Scientist: The target is an Escherichia coli ParB N-terminal domain-containing protein: MFRRKKVELETTVHPLNPRNQEALSVNAVRDILKDIEARGVDTEGVAVKRNGVYLLIEGSRRRFCCIQSAKELPLWVLPDDVNADDINSIISATQTSRRFFIS

The starting binder is a nanobody, numbered sequentially along its chain: EVQLVESGGGLVQTGGSLRLSCTASGSISSFLIMGWYRQVPGTQYELVAGILRTGSTYYEDSVKGRFTISRDNAKNTLYLQMNSLKPEDTGMYYCAGWNPSTPRSSWGQGTQVTVSS

A model of the two together, with the target as the first chain:
Amino acid sequence: MFRRKKVELETTVHPLNPRNQEALSVNAVRDILKDIEARGVDTEGVAVKRNGVYLLIEGSRRRFCCIQSAKELPLWVLPDDVNADDINSIISATQTSRRFFIS
Amino acid sequence: EVQLVESGGGLVQTGGSLRLSCTASGSISSFLIMGWYRQVPGTQYELVAGILRTGSTYYEDSVKGRFTISRDNAKNTLYLQMNSLKPEDTGMYYCAGWNPSTPRSSWGQGTQVTVSS
Repeated sequence: MFRRKKVELETTVHPLNPRNQEALSVNAVRDILKDIEARGVDTEGVAVKRNGVYLLIEGSRRRFCCIQSAKELPLWVLPDDVNADDINSIISATQTSRRFFIS
Repeated sequence: EVQLVESGGGLVQTGGSLRLSCTASGSISSFLIMGWYRQVPGTQYELVAGILRTGSTYYEDSVKGRFTISRDNAKNTLYLQMNSLKPEDTGMYYCAGWNPSTPRSSWGQGTQVTVSS
């Protein structure tokens, strides 16, 4: 399910997200922030909805950038009954992809 | 960019069946998540069914037991078998896929499904 959400009020980082405790600064995400300010957010995050809040499985850096730039974050929202094994599978595949990115 | 093209929509009576196909210009095995979405104009997109690269499938409650998502990697095709169709199933059906390696999801142009009373 594709949705655009106001980040500060409607999202947080999922406990299973390996970046759950990542400390972020503007310098750490400067290139992402620059792209978002110029063109908006093109890359979707991945989330599950719990108790009215979208828990980010993927896109925590983009969430931070959207807060800084007052932009909405587009999300792939997983089914409400998604199990933890499938969440971990998505996380694992996402981490492997990011390790192979060349900017 | 992988392009997705839906087919198989049409007009069908209540209780009837349709099979939607979504053919990709590239390998569908590259998508981590694929799914079928539907929309009635003026409403939000609704996930109908999803399939992960692992083979796990997920369905909206209103279609469970009636719809089956599947894919054939050799044919680069995602399917939605829709049985026991109801008027509330009427809408534009979209095939979509997401790969964490690309900056945005791929979406088809949609195929219309209309279920008459």

Where do they meet?

Colleague: Every structure and binding outcome here comes from computation rather than experiment. The target offers a hydrophobic surface that includes Met1, Val46, Trp76, Pro79 and Ile90, along with several acidic residues. The binder's CDR2 sits by the target's helical Asp86, CDR3 reaches the loop bearing Asp42 and Glu44, and CDR1 rests on Ile90 and Ala93. Framework residues also make contact.

Scientist: Taking the starting design as the parent sequence, how do G97E and T102E together affect recognition of the target?

Colleague: Predicted recognition suffers. In CDR3, Gly97 only grazes the target's Trp76, and Thr102 has no lasting contact. The mutant has no reliable modelled pose. Extra negative charge may suit this acidic site poorly, or a side chain may not fit at 97, but neither change can be blamed alone.

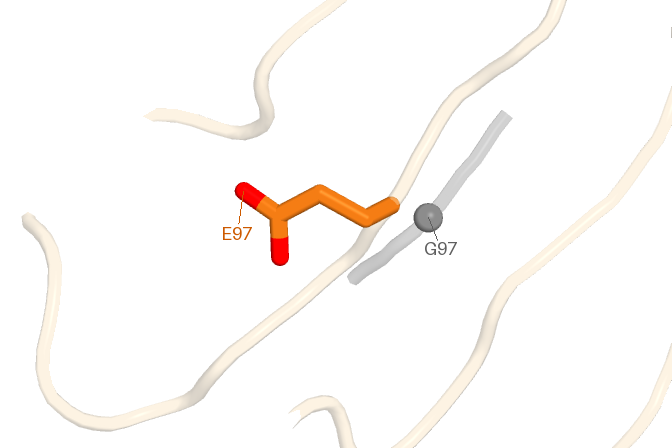
G97E, with the old side chain gray and the new one orange; target residues would be blue, but none is close enough to draw. In every panel, a dashed line is a polar contact in that particular model; the discussion ignores those that don't recur across predictions.

Scientist: Might the R104Y mutant be expected to bind more poorly?

Colleague: No, predicted binding is similar. Arg104 in CDR3 packs against the target's Asp42 and forms a salt bridge with it. Tyrosine keeps the packing and substitutes a hydrogen bond, apparently a fair exchange in this setting. The parent sequence stays.

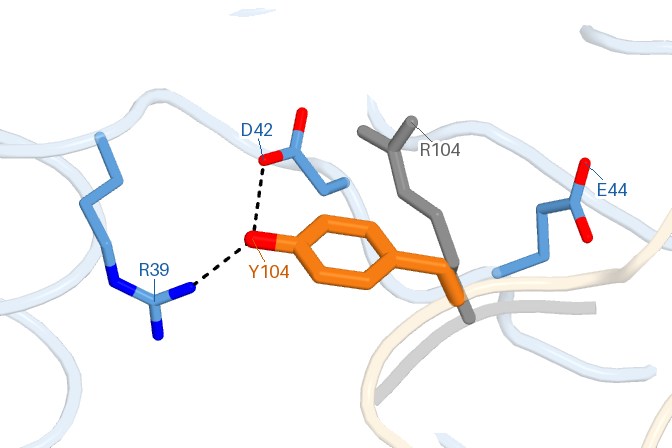
R104Y with the target's Arg39, Asp42 and Glu44.

Scientist: After P103R, how well does the nanobody bind?

Colleague: Better than before, by prediction. Pro103 in CDR3 only brushes target residues 42 to 44. Arginine packs against Thr43, forms a salt bridge with Glu58 and makes a backbone-to-backbone hydrogen bond with Glu44, perhaps helped by the backbone NH that proline lacks. The binder's Arg104 also gains contacts with that loop. Together these seem to outweigh the like charge of the target's nearby Arg98 and hydrogen bonds lost by the binder's Gln44 and Ser101. P103R joins the parent sequence.

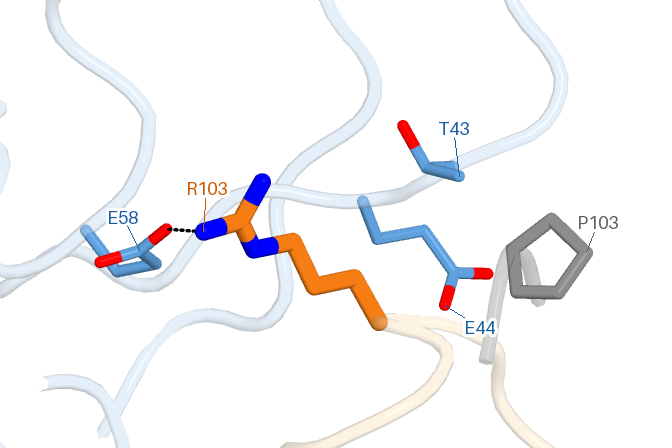
P103R with the target's Thr43, Glu44 and Glu58, the old binder laid onto the new pose.

Scientist: Where does L32I stand relative to that new parent sequence?

Colleague: Ahead in predicted binding, so it is kept too. Leu32 in CDR1 lies against the target's helical Ile90 and Ala93. Isoleucine retains only Ile90, while the binder's Pro100 picks up Ala93. The different branching may let the loops settle better against the helix, though the contacts alone don't explain the gain.

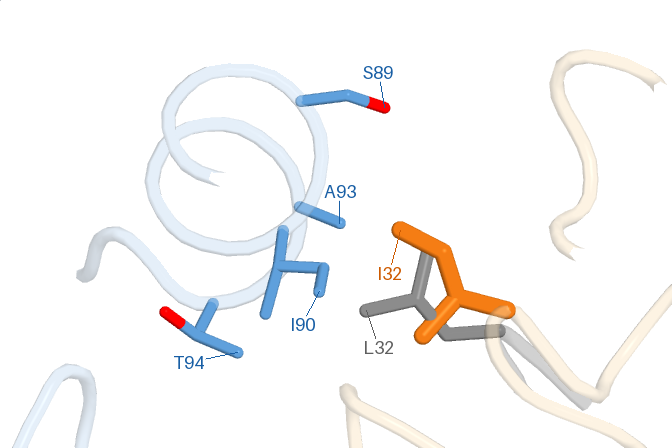
L32I with the target's Ser89, Ile90, Ala93 and Thr94.

Scientist: Is binding gained or reduced with S56T?

Colleague: Neither; it is predicted to be about unchanged. Ser56 in CDR2 hydrogen-bonds to the target's Asp86, and threonine's hydroxyl does the same. The extra methyl adds no contact, and serine stays.

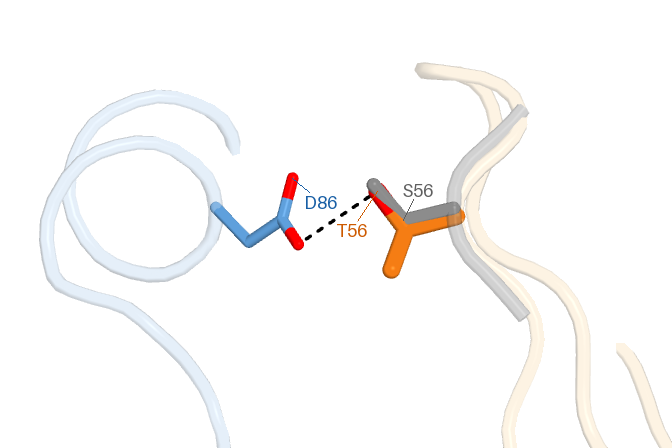
S56T with the target's Asp86.

Scientist: What does T54Q do to recognition?

Colleague: Modelled recognition looks essentially the same. Thr54, also in CDR2, is another hydrogen-bond partner of the target's Asp86. The longer glutamine keeps that bond and adds one to Ser89, with some reshuffled packing elsewhere. The extra bond brings no evident benefit, and the change isn't kept.

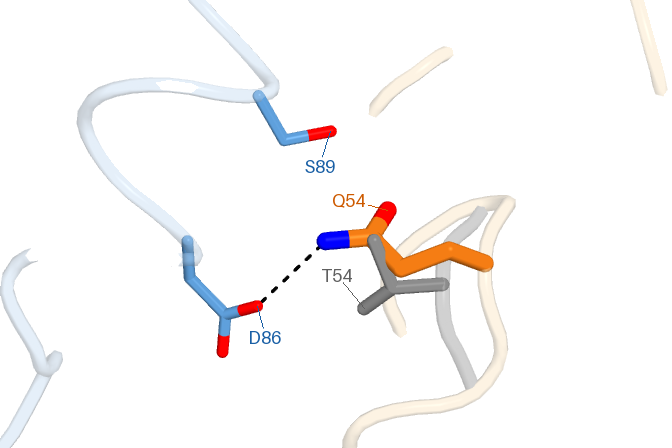
T54Q with the target's Asp86 and Ser89.

Scientist: Would R104Y be expected to weaken binding in the present parent sequence, with P103R and L32I?

Colleague: Yes, poorer binding is expected this time. Arg104 now supplements its salt bridge to the target's Asp42 with a hydrogen bond to that residue's backbone and packing on Thr43. Tyrosine touches both residues and hydrogen-bonds to Asp42, but offers no charge pairing. The binder's Arg103 also loses a bond to the target's Thr94 backbone. Arg104 seems harder to replace once it is better seated, so it stays.

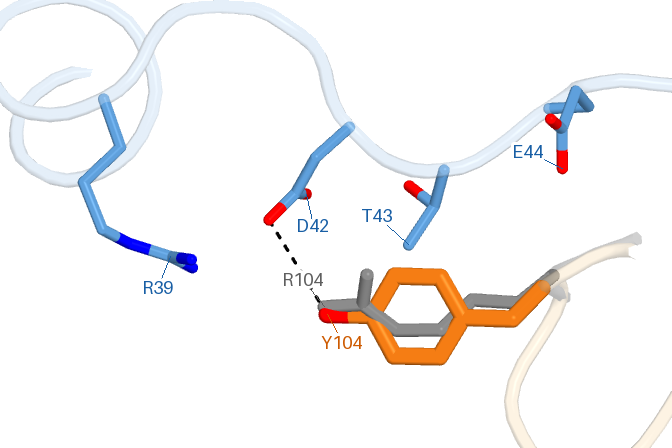
R104Y with the target's Arg39, Asp42, Thr43 and Glu44.

Scientist: And how well does it bind after R104D?

Colleague: Less well than the parent sequence, the prediction says. Aspartate loses arginine's salt bridge and hydrogen bond, making only glancing contact with the target's Asp42, Thr43 and Glu44. A short, negative side chain is plausibly a poor match for an acidic loop. It is dropped.

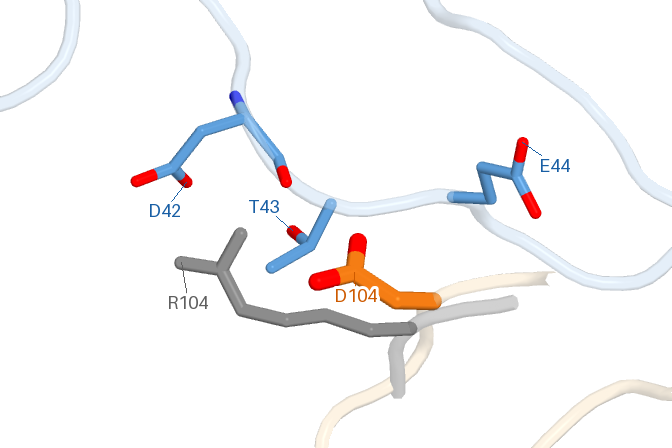
R104D with the target's Asp42, Thr43 and Glu44.

Scientist: Where does a mutant with both I33M and L52Y stand?

Colleague: Ahead of the parent sequence in predicted binding. In CDR1, Ile33 packs against the target's Val46, Trp76 and Ile90, whereas methionine keeps Trp76 and trades the others for Pro79. In CDR2, Leu52 packs only against the target's Asp86, while tyrosine's ring also covers Pro79 and Val82. Better coverage around Pro79 may be the reason, despite some packing lost by the binder's Trp98 and Trp107. Neither change can take the credit alone, and both go forward.

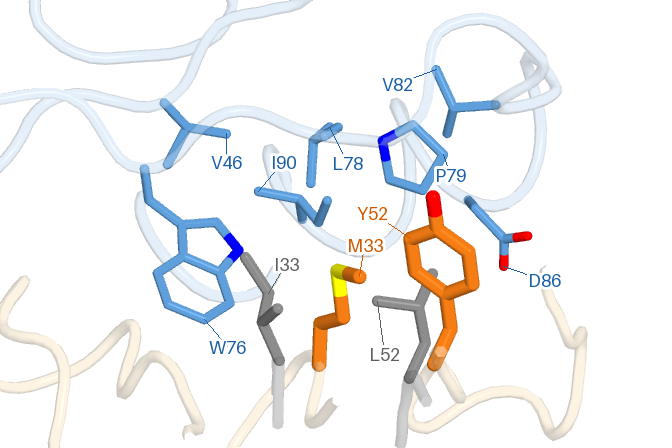
I33M and L52Y with the target's Val46, Trp76, Leu78, Pro79, Val82, Asp86 and Ile90.

Scientist: Do R104N and S105N together gain or reduce binding?

Colleague: They greatly reduce predicted binding. In the parent sequence, Arg104 holds the target's Asp42, while Ser105 hydrogen-bonds to Glu44 through both backbone and side chain and packs against Trp76. The mutant yields no dependable pose, so its contacts can't be read. Disturbing adjacent CDR3 anchors may be too much, though their shares can't be separated. Neither change is kept.

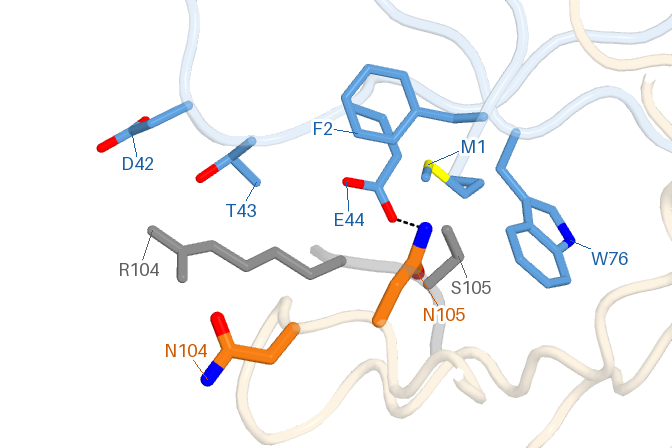
R104N and S105N with the target's Met1, Phe2, Asp42, Thr43, Glu44 and Trp76.

Scientist: How does S56N affect recognition?

Colleague: It looks much the same in the prediction. Asparagine's amide can donate a hydrogen bond as serine's hydroxyl does, and it keeps the link to the target's Asp86 while adding packing there. The parent sequence retains serine.

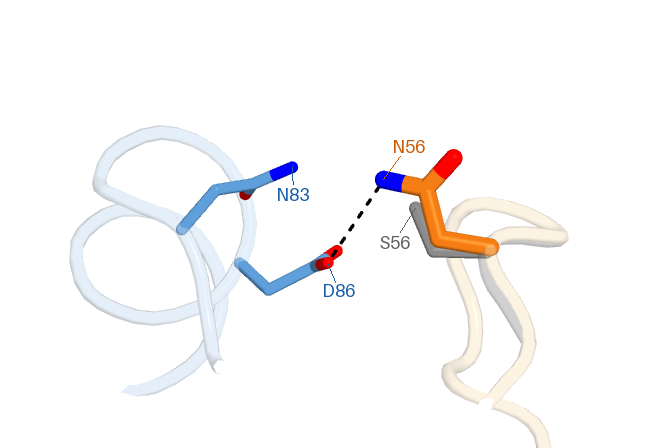
S56N with the target's Asn83 and Asp86.

Scientist: Might S56T bind more poorly now that Met33 and Tyr52 are in the binder?

Colleague: No, the predicted binding is again similar. Threonine still reproduces serine's hydrogen bond to the target's Asp86, so the methyl appears tolerated in this setting too. It isn't adopted.

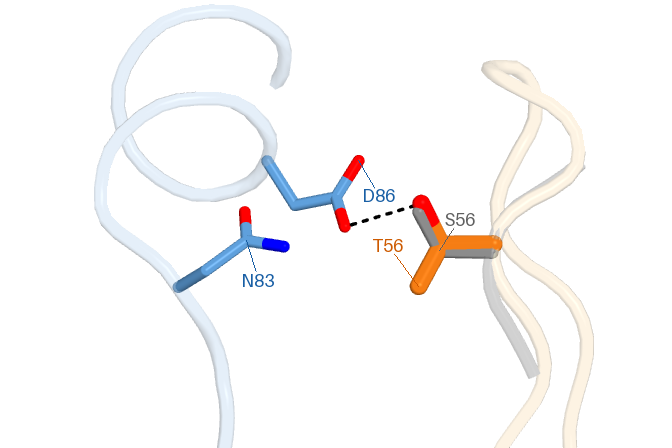
S56T with the target's Asn83 and Asp86.

Scientist: How well does the nanobody bind after S56V?

Colleague: Far less well, according to the prediction. Valine loses serine's hydrogen bond and hardly reaches the target's Asp86, and the binder's Thr54 loses its bond to that aspartate too. Valine is shaped much like threonine but has no hydroxyl. Since serine, threonine and asparagine all fare alike, donating a hydrogen bond seems to be what matters. Ser56 stays.

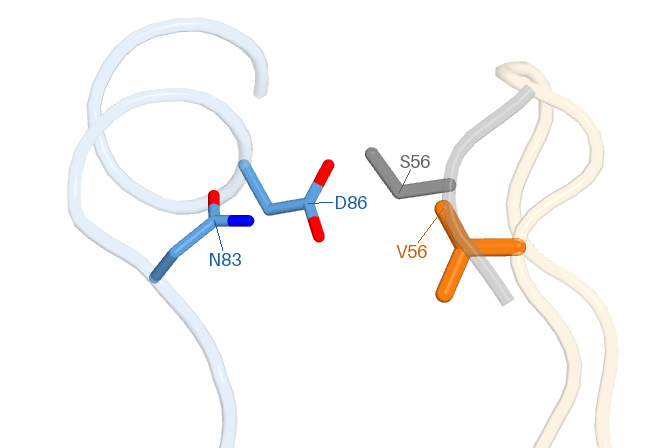
S56V with the target's Asn83 and Asp86.

Scientist: Where does T54Y stand against the parent sequence?

Colleague: Far behind in predicted binding. Tyrosine gives up threonine's hydrogen bond to the target's Asp86 and merely skims Ser89. The binder's Ser56 also loses its bond to Asp86, and Trp98 its bond to the target's Glu44. Flexible glutamine is tolerated here, so the likely trouble is a bulky, rigid ring that cannot bring its hydroxyl to the aspartate. The mutant is discarded.

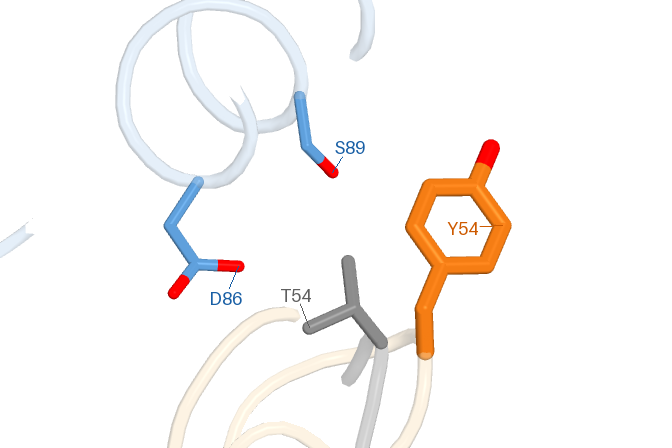
T54Y with the target's Asp86 and Ser89.

Scientist: Is binding gained or reduced with T57I?

Colleague: Neither, as predicted. Position 57 lies in CDR2 between contacting residues, yet neither threonine nor isoleucine engages the target consistently. That probably explains why losing a hydroxyl matters so little here. The parent sequence is unchanged.

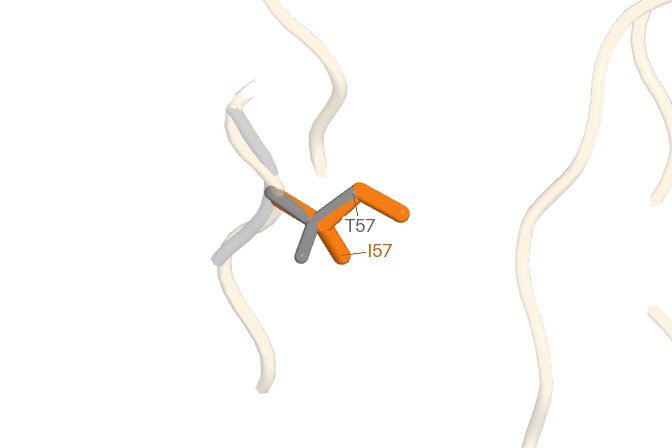
T57I, with no target residue close enough to draw.

Scientist: What is the effect of S105L on recognition?

Colleague: Predicted recognition suffers badly. Leucine keeps this CDR3 position's backbone bond to the target's Glu44 and packs against Glu44 and Trp76, but it cannot replace serine's side-chain hydrogen bond. The binder's Trp98 also loses its hydrogen bond and packing with Glu44. Hydrophobic bulk appears to disrupt the polar network around that carboxylate, so serine remains.

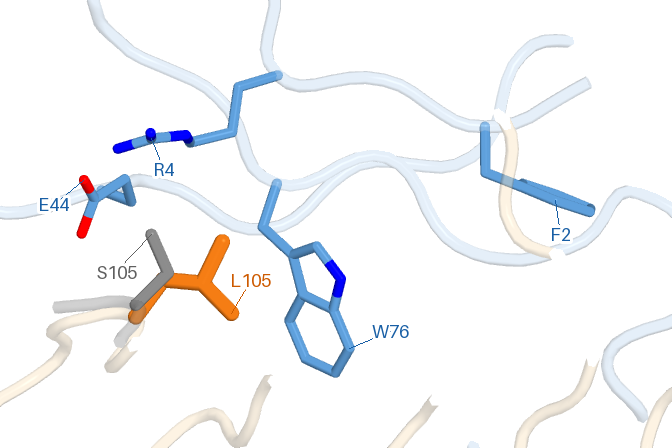
S105L with the target's Phe2, Arg4, Glu44 and Trp76.

Scientist: Might Y52R be expected to bind more poorly?

Colleague: Yes, much poorer binding is expected. Arginine forms salt bridges with the target's Asp81 and Asp86, but loses tyrosine's packing against Pro79 and Val82. The binder's Thr54 and Ser56 both lose their bonds to Asp86, and Met33 leaves the target's Trp76. The new charge pairs apparently can't repay that disruption, and tyrosine stays.

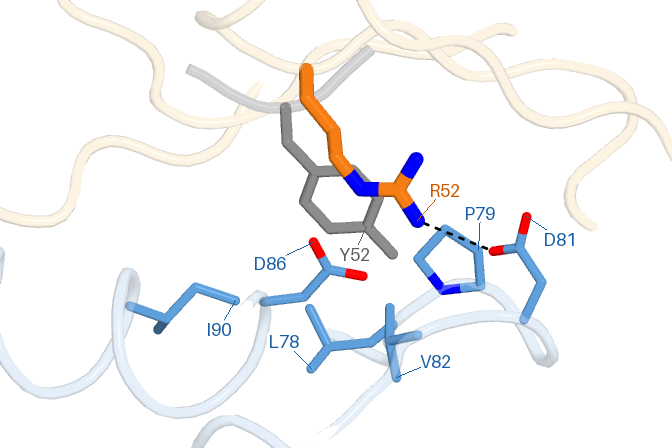
Y52R with the target's Leu78, Pro79, Asp81, Val82, Asp86 and Ile90.

Scientist: Which design comes out best overall?

Colleague: The one carrying L32I, I33M, L52Y and P103R. It is predicted to bind far better than the starting design, with moderate confidence in the modelled interface. Its sequence is: EVQLVESGGGLVQTGGSLRLSCTASGSISSFIMMGWYRQVPGTQYELVAGIYRTGSTYYEDSVKGRFTISRDNAKNTLYLQMNSLKPEDTGMYYCAGWNPSTRRSSWGQGTQVTVSS

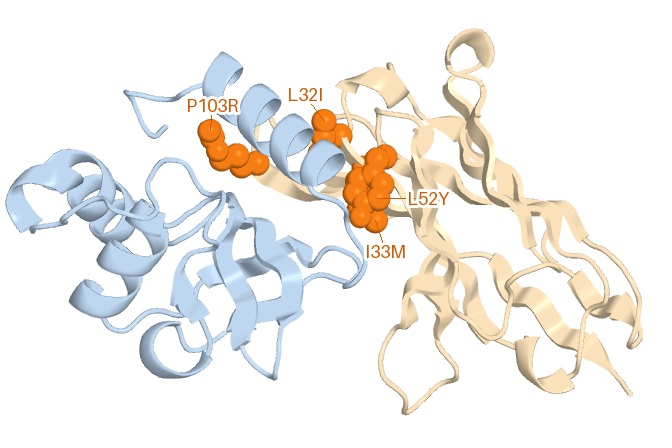
The whole final complex, with the target pale blue, the binder pale orange and side chains that differ from the start shown as orange spheres.

Scientist: So what does this target want from a binder?

Colleague: The predictions favor hydrophobic packing combined with well-placed polar anchors. The binder's Ile32 meets the target's Ile90, and Met33 and Tyr52, favored as a pair, cover Trp76, Pro79 and Val82. The binder's Trp98 and framework residues such as Tyr37 and Trp107 also pack against the target's Trp76, though their importance is untested.

In CDR2, the predictions favor donors that can reach the target's Asp86: threonine or glutamine at 54, and serine, threonine or asparagine at 56. In CDR3, they favor arginine at 103 for the target's Glu58, arginine at 104 for Asp42, and a small hydroxyl, serine, at 105 for Glu44.

They disfavor nonpolar replacements at binder positions 56 and 105, a bulky ring at 54, and the acidic substitutions tried in CDR3. Positive charge is no general remedy either: arginine is predicted to help at 103, where it adds contacts, but to hurt at 52, where it displaces packing and hydrogen bonds.